The target is a DUF4325 domain-containing protein from Bacteroidota. The site considered here spans several strands, the neighboring helices and a short loop.

Target sequence: MKNLILKDLVKNSSSNEEGMVLFNVFQEAYLNNTQILLEIGSDISMSSSFLNTSIGEFLDKYGFLKFKETVKIKGSENQFNRLNNYINKYKDLYIA

The binder is a 122-residue nanobody that starts as: QVQLVESGGGLVQAGGSLRLSCAASGRIFSDYDLAWFRRAPGKEREFVAAIGRRTGNTYYTDSVKGRFTISRDHAKNTVSLQMNSLRPEDTAVYYCAALASYYLSAAAVDSWGQGTRVTVSA

Predicted starting complex, target first:
């Protein structure tokens, strides 16, 4: 299990390129049967582009069950609401 | 039909230890990550510790790392919190919780226990 801080992993939380950096971290953990605890600062703003290429790409390839088994997130309630809305919308669109 | 029952709270002096236990229904124990949260007087519930359903990996808030240990017993459908080196700041009602989500926050909890009170005197 790895304890990681989002701001230490990516240059920003707004681009497709940096979203792919985070996805690669998720993918490595998944493929190695490890887990990560990701801390997201309360002041971090994550764009749709960043989320699509990080969490969205993981959900597309491996699904929500594998995501929640691989990634735990520590952050504010506002960050939770943002991510939860994103993931639920994704599930509604792609997992009927 | 989903139930969580805590026990083991009490009064202890600073530096002392307590072991909390949570009996979970078989469905909760098999279907959820299990966690402990606490609520200090006048404050909101905060995350303390969690244990992953499939992996058994453990997660702790920073203030309790090295002092608290979460564990589970599949045969008894229980999760325990061993609390060592207790401080007055650990005084709170401790809640067992069922997490269906990836997020370690009270907002992500599906089911709560009723809580067990821990008081740590100076």
């Amino acid at each position: 299990m790895k304890n990681l801080i989002l701001k230490d992993l990516v240059k920003n939380s707004s681009s497709n390129e940096e979203g792919m950096v985070l996805f690669n971290v998720f993918q490595e953990a998944y493929l190695n049967n490890t887990q990560i605890l990701l801390e997201i600062g309360s002041d971090i703003s994550m764009s749709s582009s960043f989320l699509n290429t990080s969490i969205g790409e993981f959900l597309d390839k491996y699904g929500f069950l594998k995501f929640k088994e691989t990634v735990k997130i520590k952050g504010s309630e506002n960050q939770f609401n943002r991510l939860n809305n994103y993931i639920n919308k994704y599930k509604d669109l792609y997992i009927a | 039909q989903v139930q969580l029952v805590e026990s083991g709270g009490g009064l202890v002096q600073a530096g002392g230890s307590l072991r909390l236990s949570c009996a979970a229904s078989g469905r909760i124990f098999s279907d959820y990550d299990l966690a402990w949260f606490r609520r200090a007087p006048g404050k909101e519930r905060e995350f303390v510790a969690a244990i992953g359903r499939r992996t058994g990996n453990t997660y702790y808030t920073d203030s309790v790392k090295g002092r608290f240990t979460i564990s589970r017993d599949h045969a008894k459908n229980t999760v325990s919190l061993q609390m060592n080196s207790l401080r007055p700041e650990d005084t709170a009602v401790y809640y067992c919780a069922a997490l269906a989500s990836y997020y370690l926050s009270a907002a992500a909890v599906d089911s709560w226990g009723q809580g067990t009170r821990v008081t740590v005197s100076a």

Nothing here is measured in an experiment; structures and binding effects alike are computed predictions. Residues are numbered sequentially along each chain, without an antibody numbering scheme, and every replacement is made in the binder.

Is binding better after F29→S in CDR1, made in a starting design with no reliable pose from which to read contacts? Yes, predicted binding is far better, and S29 is carried forward. The serine makes no lasting contact with the target, so the effect may be indirect, perhaps through the shape of the loop.

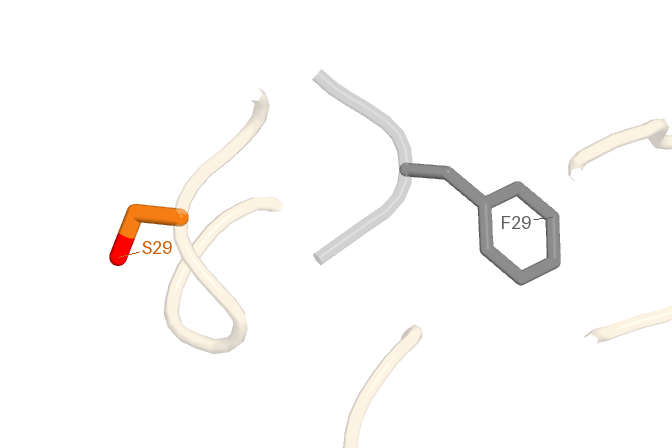
F29→S, with the old binder laid onto the new pose and no target residue close enough to draw; close-ups show old side chains in gray, new ones in orange and target residues in blue. Dashes in these pictures mark polar contacts in a single prediction; some don't hold up in repeat predictions, and the text doesn't count them.

Is there any benefit from T55→V in CDR2, where the threonine rests against target E69? None: it is a predicted liability, and T55 stays. Valine loses that contact, and binder N57 and Y103 lose hydrogen bonds to the target backbone at E69 and G75, respectively. The two side chains are similar in size, so threonine's hydroxyl probably suits this polar spot.

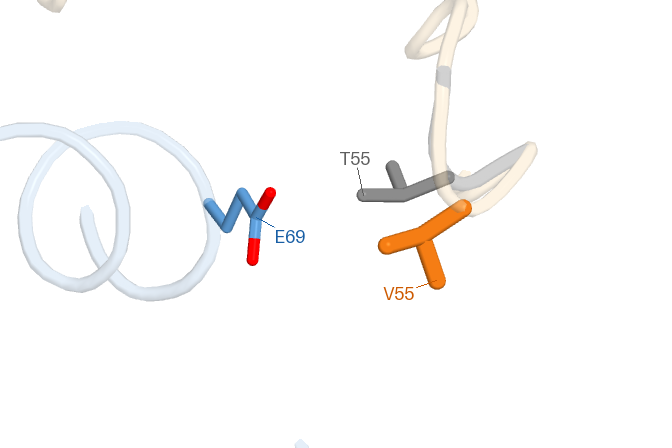
T55→V beside target E69.

The next step pairs Y102→F with Y103→T in CDR3. Y102 nestles among target F64, F67, K68, I73, L83 and I87, pairs backbones with I73, and hydrogen-bonds to the backbone of L83 and N84. Y103 lies against target I73, G75, Q79, F80 and L83, bonding to the backbone of G75, S76 and F80. Does the variant at least match the best design so far? No, it falls far short in the prediction, has no dependable pose and is dropped. Lost aromatic surface or lost hydrogen bonds could be responsible, but this step cannot separate the replacements.

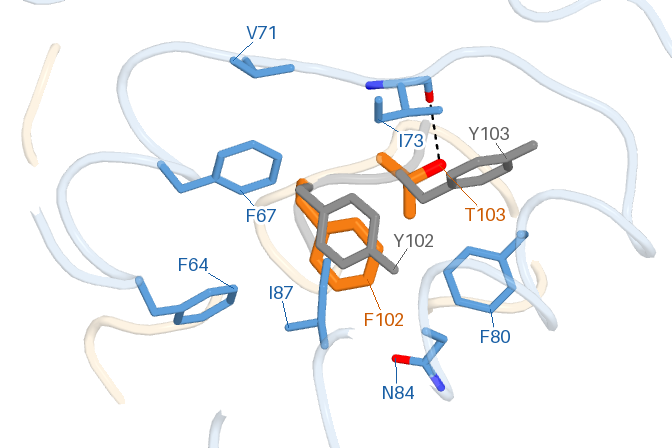
Y102→F and Y103→T with target F64, F67, V71, I73, F80, N84 and I87.

How does Y103→F alone, which removes the hydroxyl near target G75 and S76, alter the interaction? It leaves predicted binding about the same, and Y103 stays. Phenylalanine gives up the hydrogen bonds but keeps the same packing partners and adds target K74, suggesting that the ring does most of the work in this design.

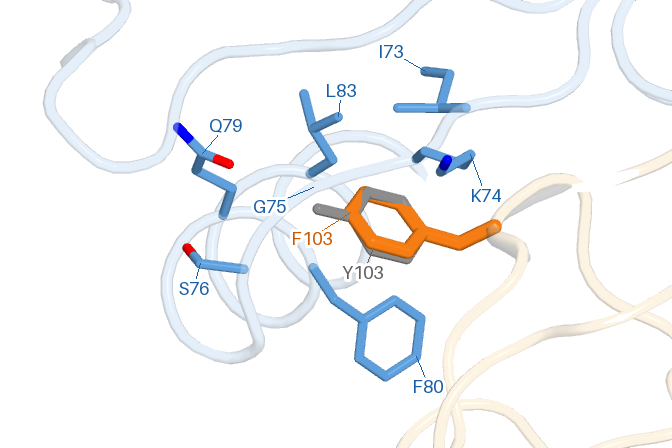
Y103→F with target I73, K74, G75, S76, Q79, F80 and L83.

Is binding better after A100→R, at a CDR3 alanine that only grazes target K68? Not better: it is essentially unchanged in the prediction, so A100 remains. Arginine also just brushes K68, and its long, charged side chain may simply reach into solvent.

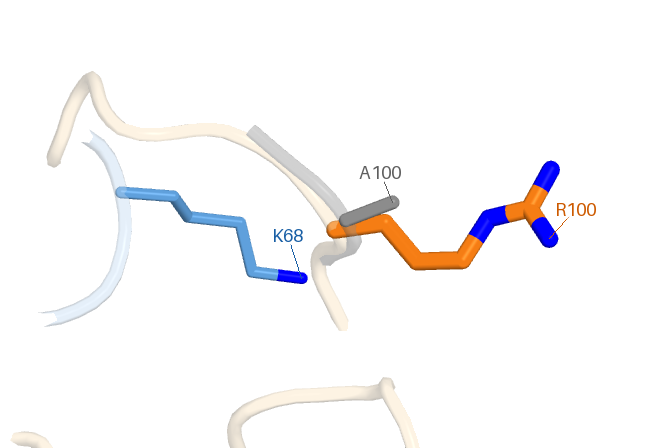
A100→R beside target K68.

Does any benefit come from Y103→E, which exchanges the ring lying on target I73, F80 and L83 for an acid? None. It is a severe predicted liability and is discarded. No reliable pose emerges, probably because glutamate lacks the flat packing surface and its charge is costly to bury among hydrophobic residues.

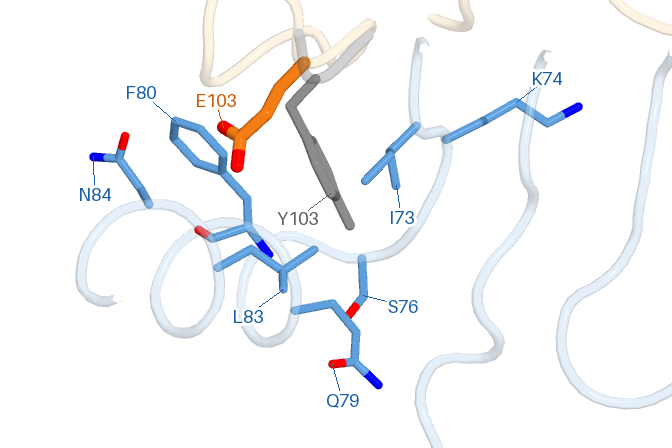
Y103→E, laid onto the earlier design's pose, with target I73, K74, S76, Q79, F80, L83 and N84.

Now take L34→M in CDR1 together with A107→S in CDR3. L34 has no lasting target contact, while A107 sits against target E77 and F80. Does this variant clear the bar set by the best design so far? Yes, it is predicted to surpass it, and both replacements are kept. M34 still makes no persistent contact, and S107 trades the packing for a hydrogen bond to target E77. That bond is a plausible reason, though an internal effect of M34 cannot be excluded.

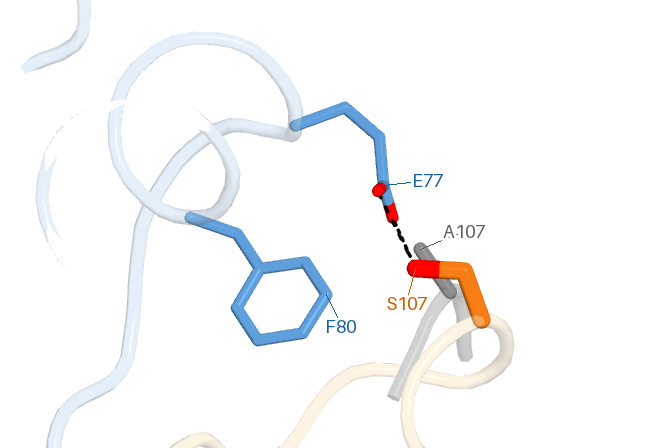
A107→S beside target E77 and F80.

What does Y102→W do to the interaction, given that the tyrosine occupies the pocket lined by target F64, F67, I73 and I87? The modelled interaction is greatly diminished, and Y102 stays. The variant cannot be placed with confidence, most likely because the double ring is too large for the pocket.

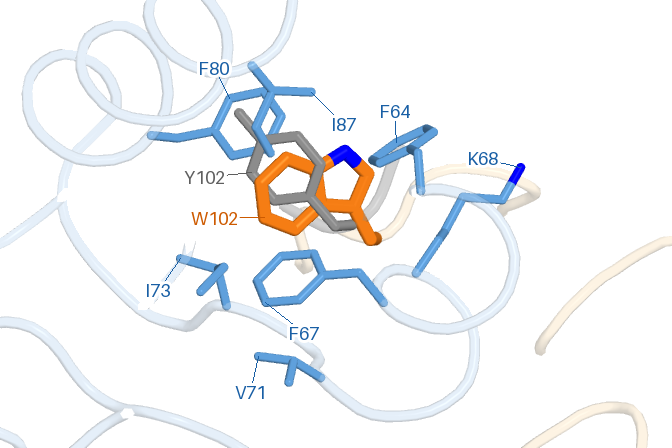
Y102→W with target F64, F67, K68, V71, I73, F80 and I87.

Is binding better after S105→F, at a CDR3 serine that only skims target F80? No, it is predicted to be far worse, and the replacement is dropped. There is no trustworthy pose to explain why; a bulky, wholly nonpolar ring may fit poorly beside the target's loop and acidic E77.

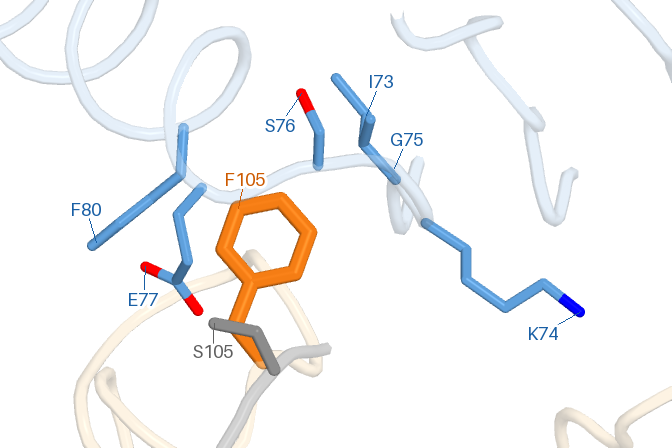
S105→F, laid onto the earlier design's pose, with target I73, K74, G75, S76, E77 and F80.

Is anything gained from A108→Q in CDR3, where the alanine presses against target F80? Nothing: the predicted cost is large, and A108 stays. The binder has no settled pose, which suggests that a longer, polar side chain cannot fit where the methyl group meets the ring.

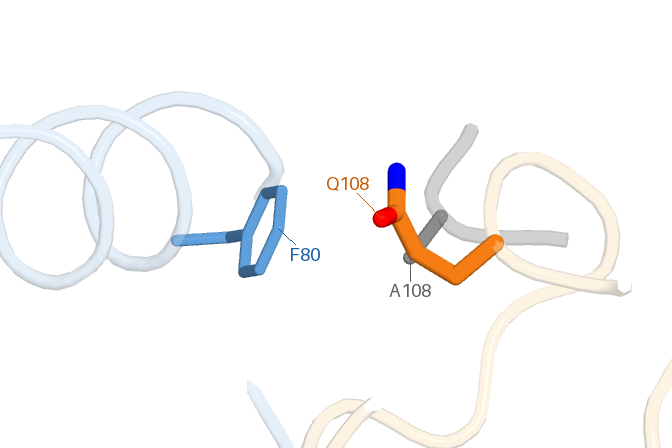
A108→Q beside target F80.

Suppose A100→S, at the alanine grazing target K68, accompanies Y103→F, at the tyrosine bonded to the target backbone around G75. Is the pair at least as good as the best design so far? No, it is computed to fall far short, with no reliable pose, and neither is kept. Y103→F alone is neutral in an earlier design, so suspicion falls on the serine or the combination, but the contacts offer no explanation.

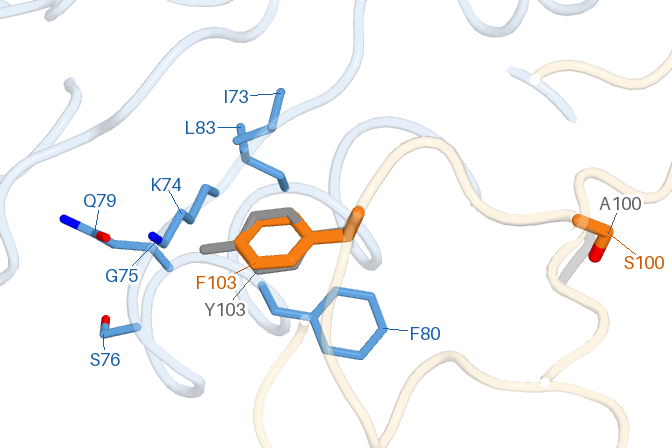
A100→S and Y103→F with target I73, K74, G75, S76, Q79, F80 and L83.

How does S105→H, at the serine skimming target F80, alter the interaction? The predicted interaction is enhanced, and H105 is carried forward. Histidine only brushes target G75 and E77, but contacts shift around it. The backbone of binder A100 now bonds to target K68, and binder Y102 exchanges its contacts with target L83 for packing against F80 and a hydrogen bond to N84. Binder D33 loses its salt bridge to target K68. Being smaller and more polar than phenylalanine, histidine may suit this edge and help reseat CDR3.

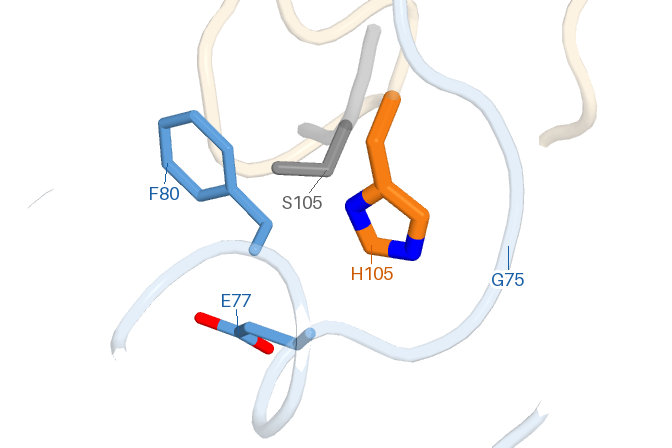
S105→H with target G75, E77 and F80.

Consider A100→N with Y103→F. A100 bonds through its backbone to target K68, while Y103 now rests on target I73, E77 and F80 and bonds to the backbone of G75 and E77. Does this variant hold its own against the best design so far? Yes, it roughly matches it in the prediction, but is not adopted. N100 bonds to target K68, and F103 lies against target I73, K74, G75, Q79, F80 and L83. Elsewhere, binder S101 gains a backbone bond to target K72, binder Y102 returns to target L83, and binder F47 leaves target L37, so gains and losses may cancel.

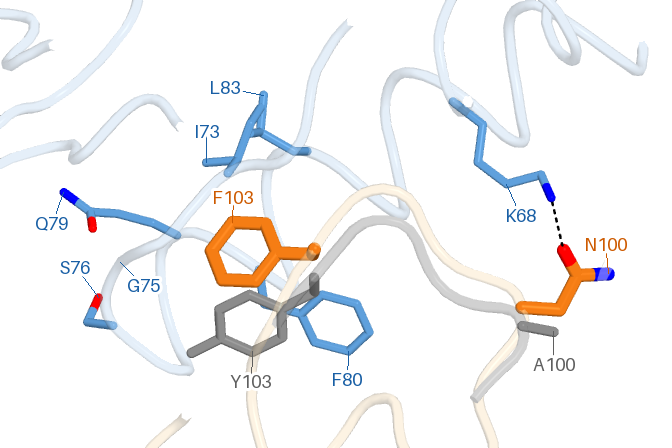
A100→N and Y103→F with target K68, I73, G75, S76, Q79, F80 and L83.

Is binding better after N57→Q in CDR2, where the asparagine touches target Q35 and bonds to the backbone of E69? No, it is predicted to be worse, and N57 stays. Glutamine still meets Q35 but loses the bond, although binder Y59 gains contact with target M1. The extra carbon probably carries the amide past its partner.

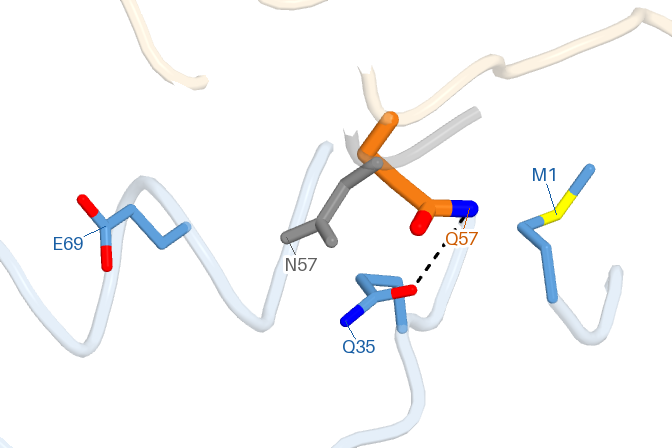
N57→Q with target M1, Q35 and E69.

Is there any benefit from Y102→F alone, now that the tyrosine sits among target F64, F67, I73, F80 and I87 and bonds to N84? Yes, there is a predicted benefit, and F102 is kept. It loses the N84 bond, retains the packing and the backbone pairing with I73, and adds target K72 and L83. Binder Y59 and Y103 also pick up target M1 and K74, respectively. This hydrophobic pocket seems to prefer a ring without a hydroxyl, which makes Y103→T the likelier culprit in the earlier pair.

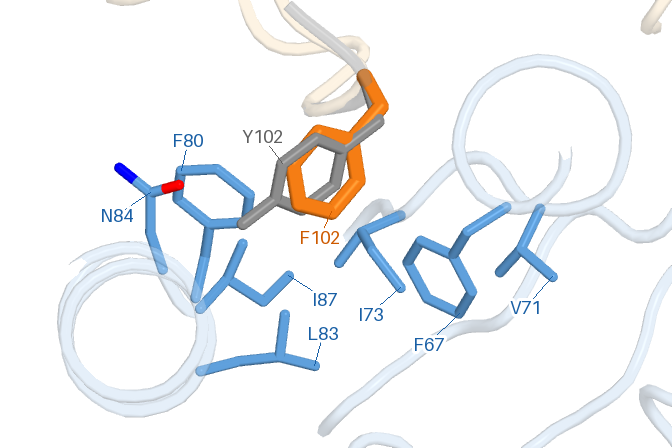
Y102→F with target F67, V71, I73, F80, L83, N84 and I87.

How does Y103→V change the interaction, where the tyrosine covers target I73, K74, E77 and F80? The computed interaction is greatly diminished, and Y103 stays. No convincing pose remains, presumably because a short, branched side chain cannot span the surface that the ring covers.

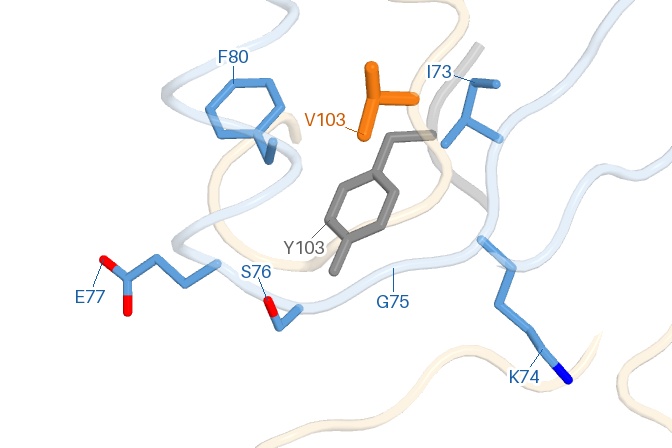
Y103→V with target I73, K74, G75, S76, E77 and F80.

With F102 in place, is binding better after Y103→F, at the tyrosine bonded to the target backbone at G75 and E77? No, it is predicted to be worse, and Y103 is retained. F103 contacts target I73, G75, Q79, F80 and L83 without those bonds. Binder F102 trades target K72 and F80 for K68, and binder A100 loses its bond to K68, though binder D33 regains its salt bridge there. Since the same replacement is neutral earlier, the hydroxyl's value apparently depends on the rest of the loop.

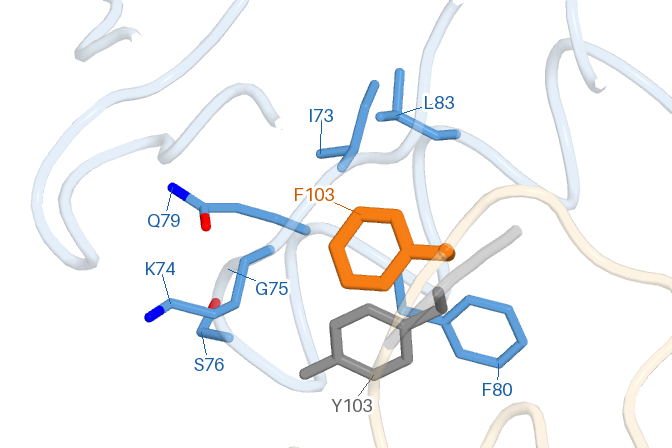
Y103→F with target I73, K74, G75, S76, Q79, F80 and L83.

The best design overall carries F29→S, L34→M, Y102→F, S105→H and A107→S. It has a confidently modelled interface and is predicted to bind far better than the start.

Its sequence is: QVQLVESGGGLVQAGGSLRLSCAASGRISSDYDMAWFRRAPGKEREFVAAIGRRTGNTYYTDSVKGRFTISRDHAKNTVSLQMNSLRPEDTAVYYCAALASFYLHASAVDSWGQGTRVTVSA

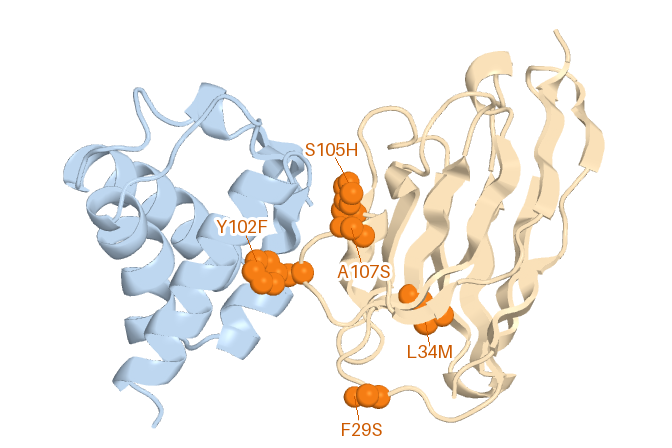
The whole final complex, with the target in pale blue, the binder in pale orange and side chains that differ from the start as orange spheres.

Against this target, the predictions favor two adjacent aromatic residues in CDR3. Phenylalanine at 102 fills the hydrophobic pocket, while tyrosine at 103 covers target I73 and F80 and bonds to the nearby backbone. The backbones of binder F102 and L104 pair with the target strand at I73. Around this core, the favored residues are histidine at 105, a small alanine at 108 and serine at 107, the last tested only together with M34. Away from the contacts, serine is preferred to phenylalanine at 29.

A second, more polar patch favors binder T55 against target E69 and binder N57 reaching its backbone. Further modelled support, untested by replacement, comes from salt bridges joining binder R54 to target E69 and binder D33 to target K72, and from binder Y59, Y60, D62 and K65 at the target's N-terminus. The predictions argue against tryptophan at 102, a nonaromatic residue at 103, phenylalanine at 105, valine at 55, and lengthening 57 or 108 to glutamine.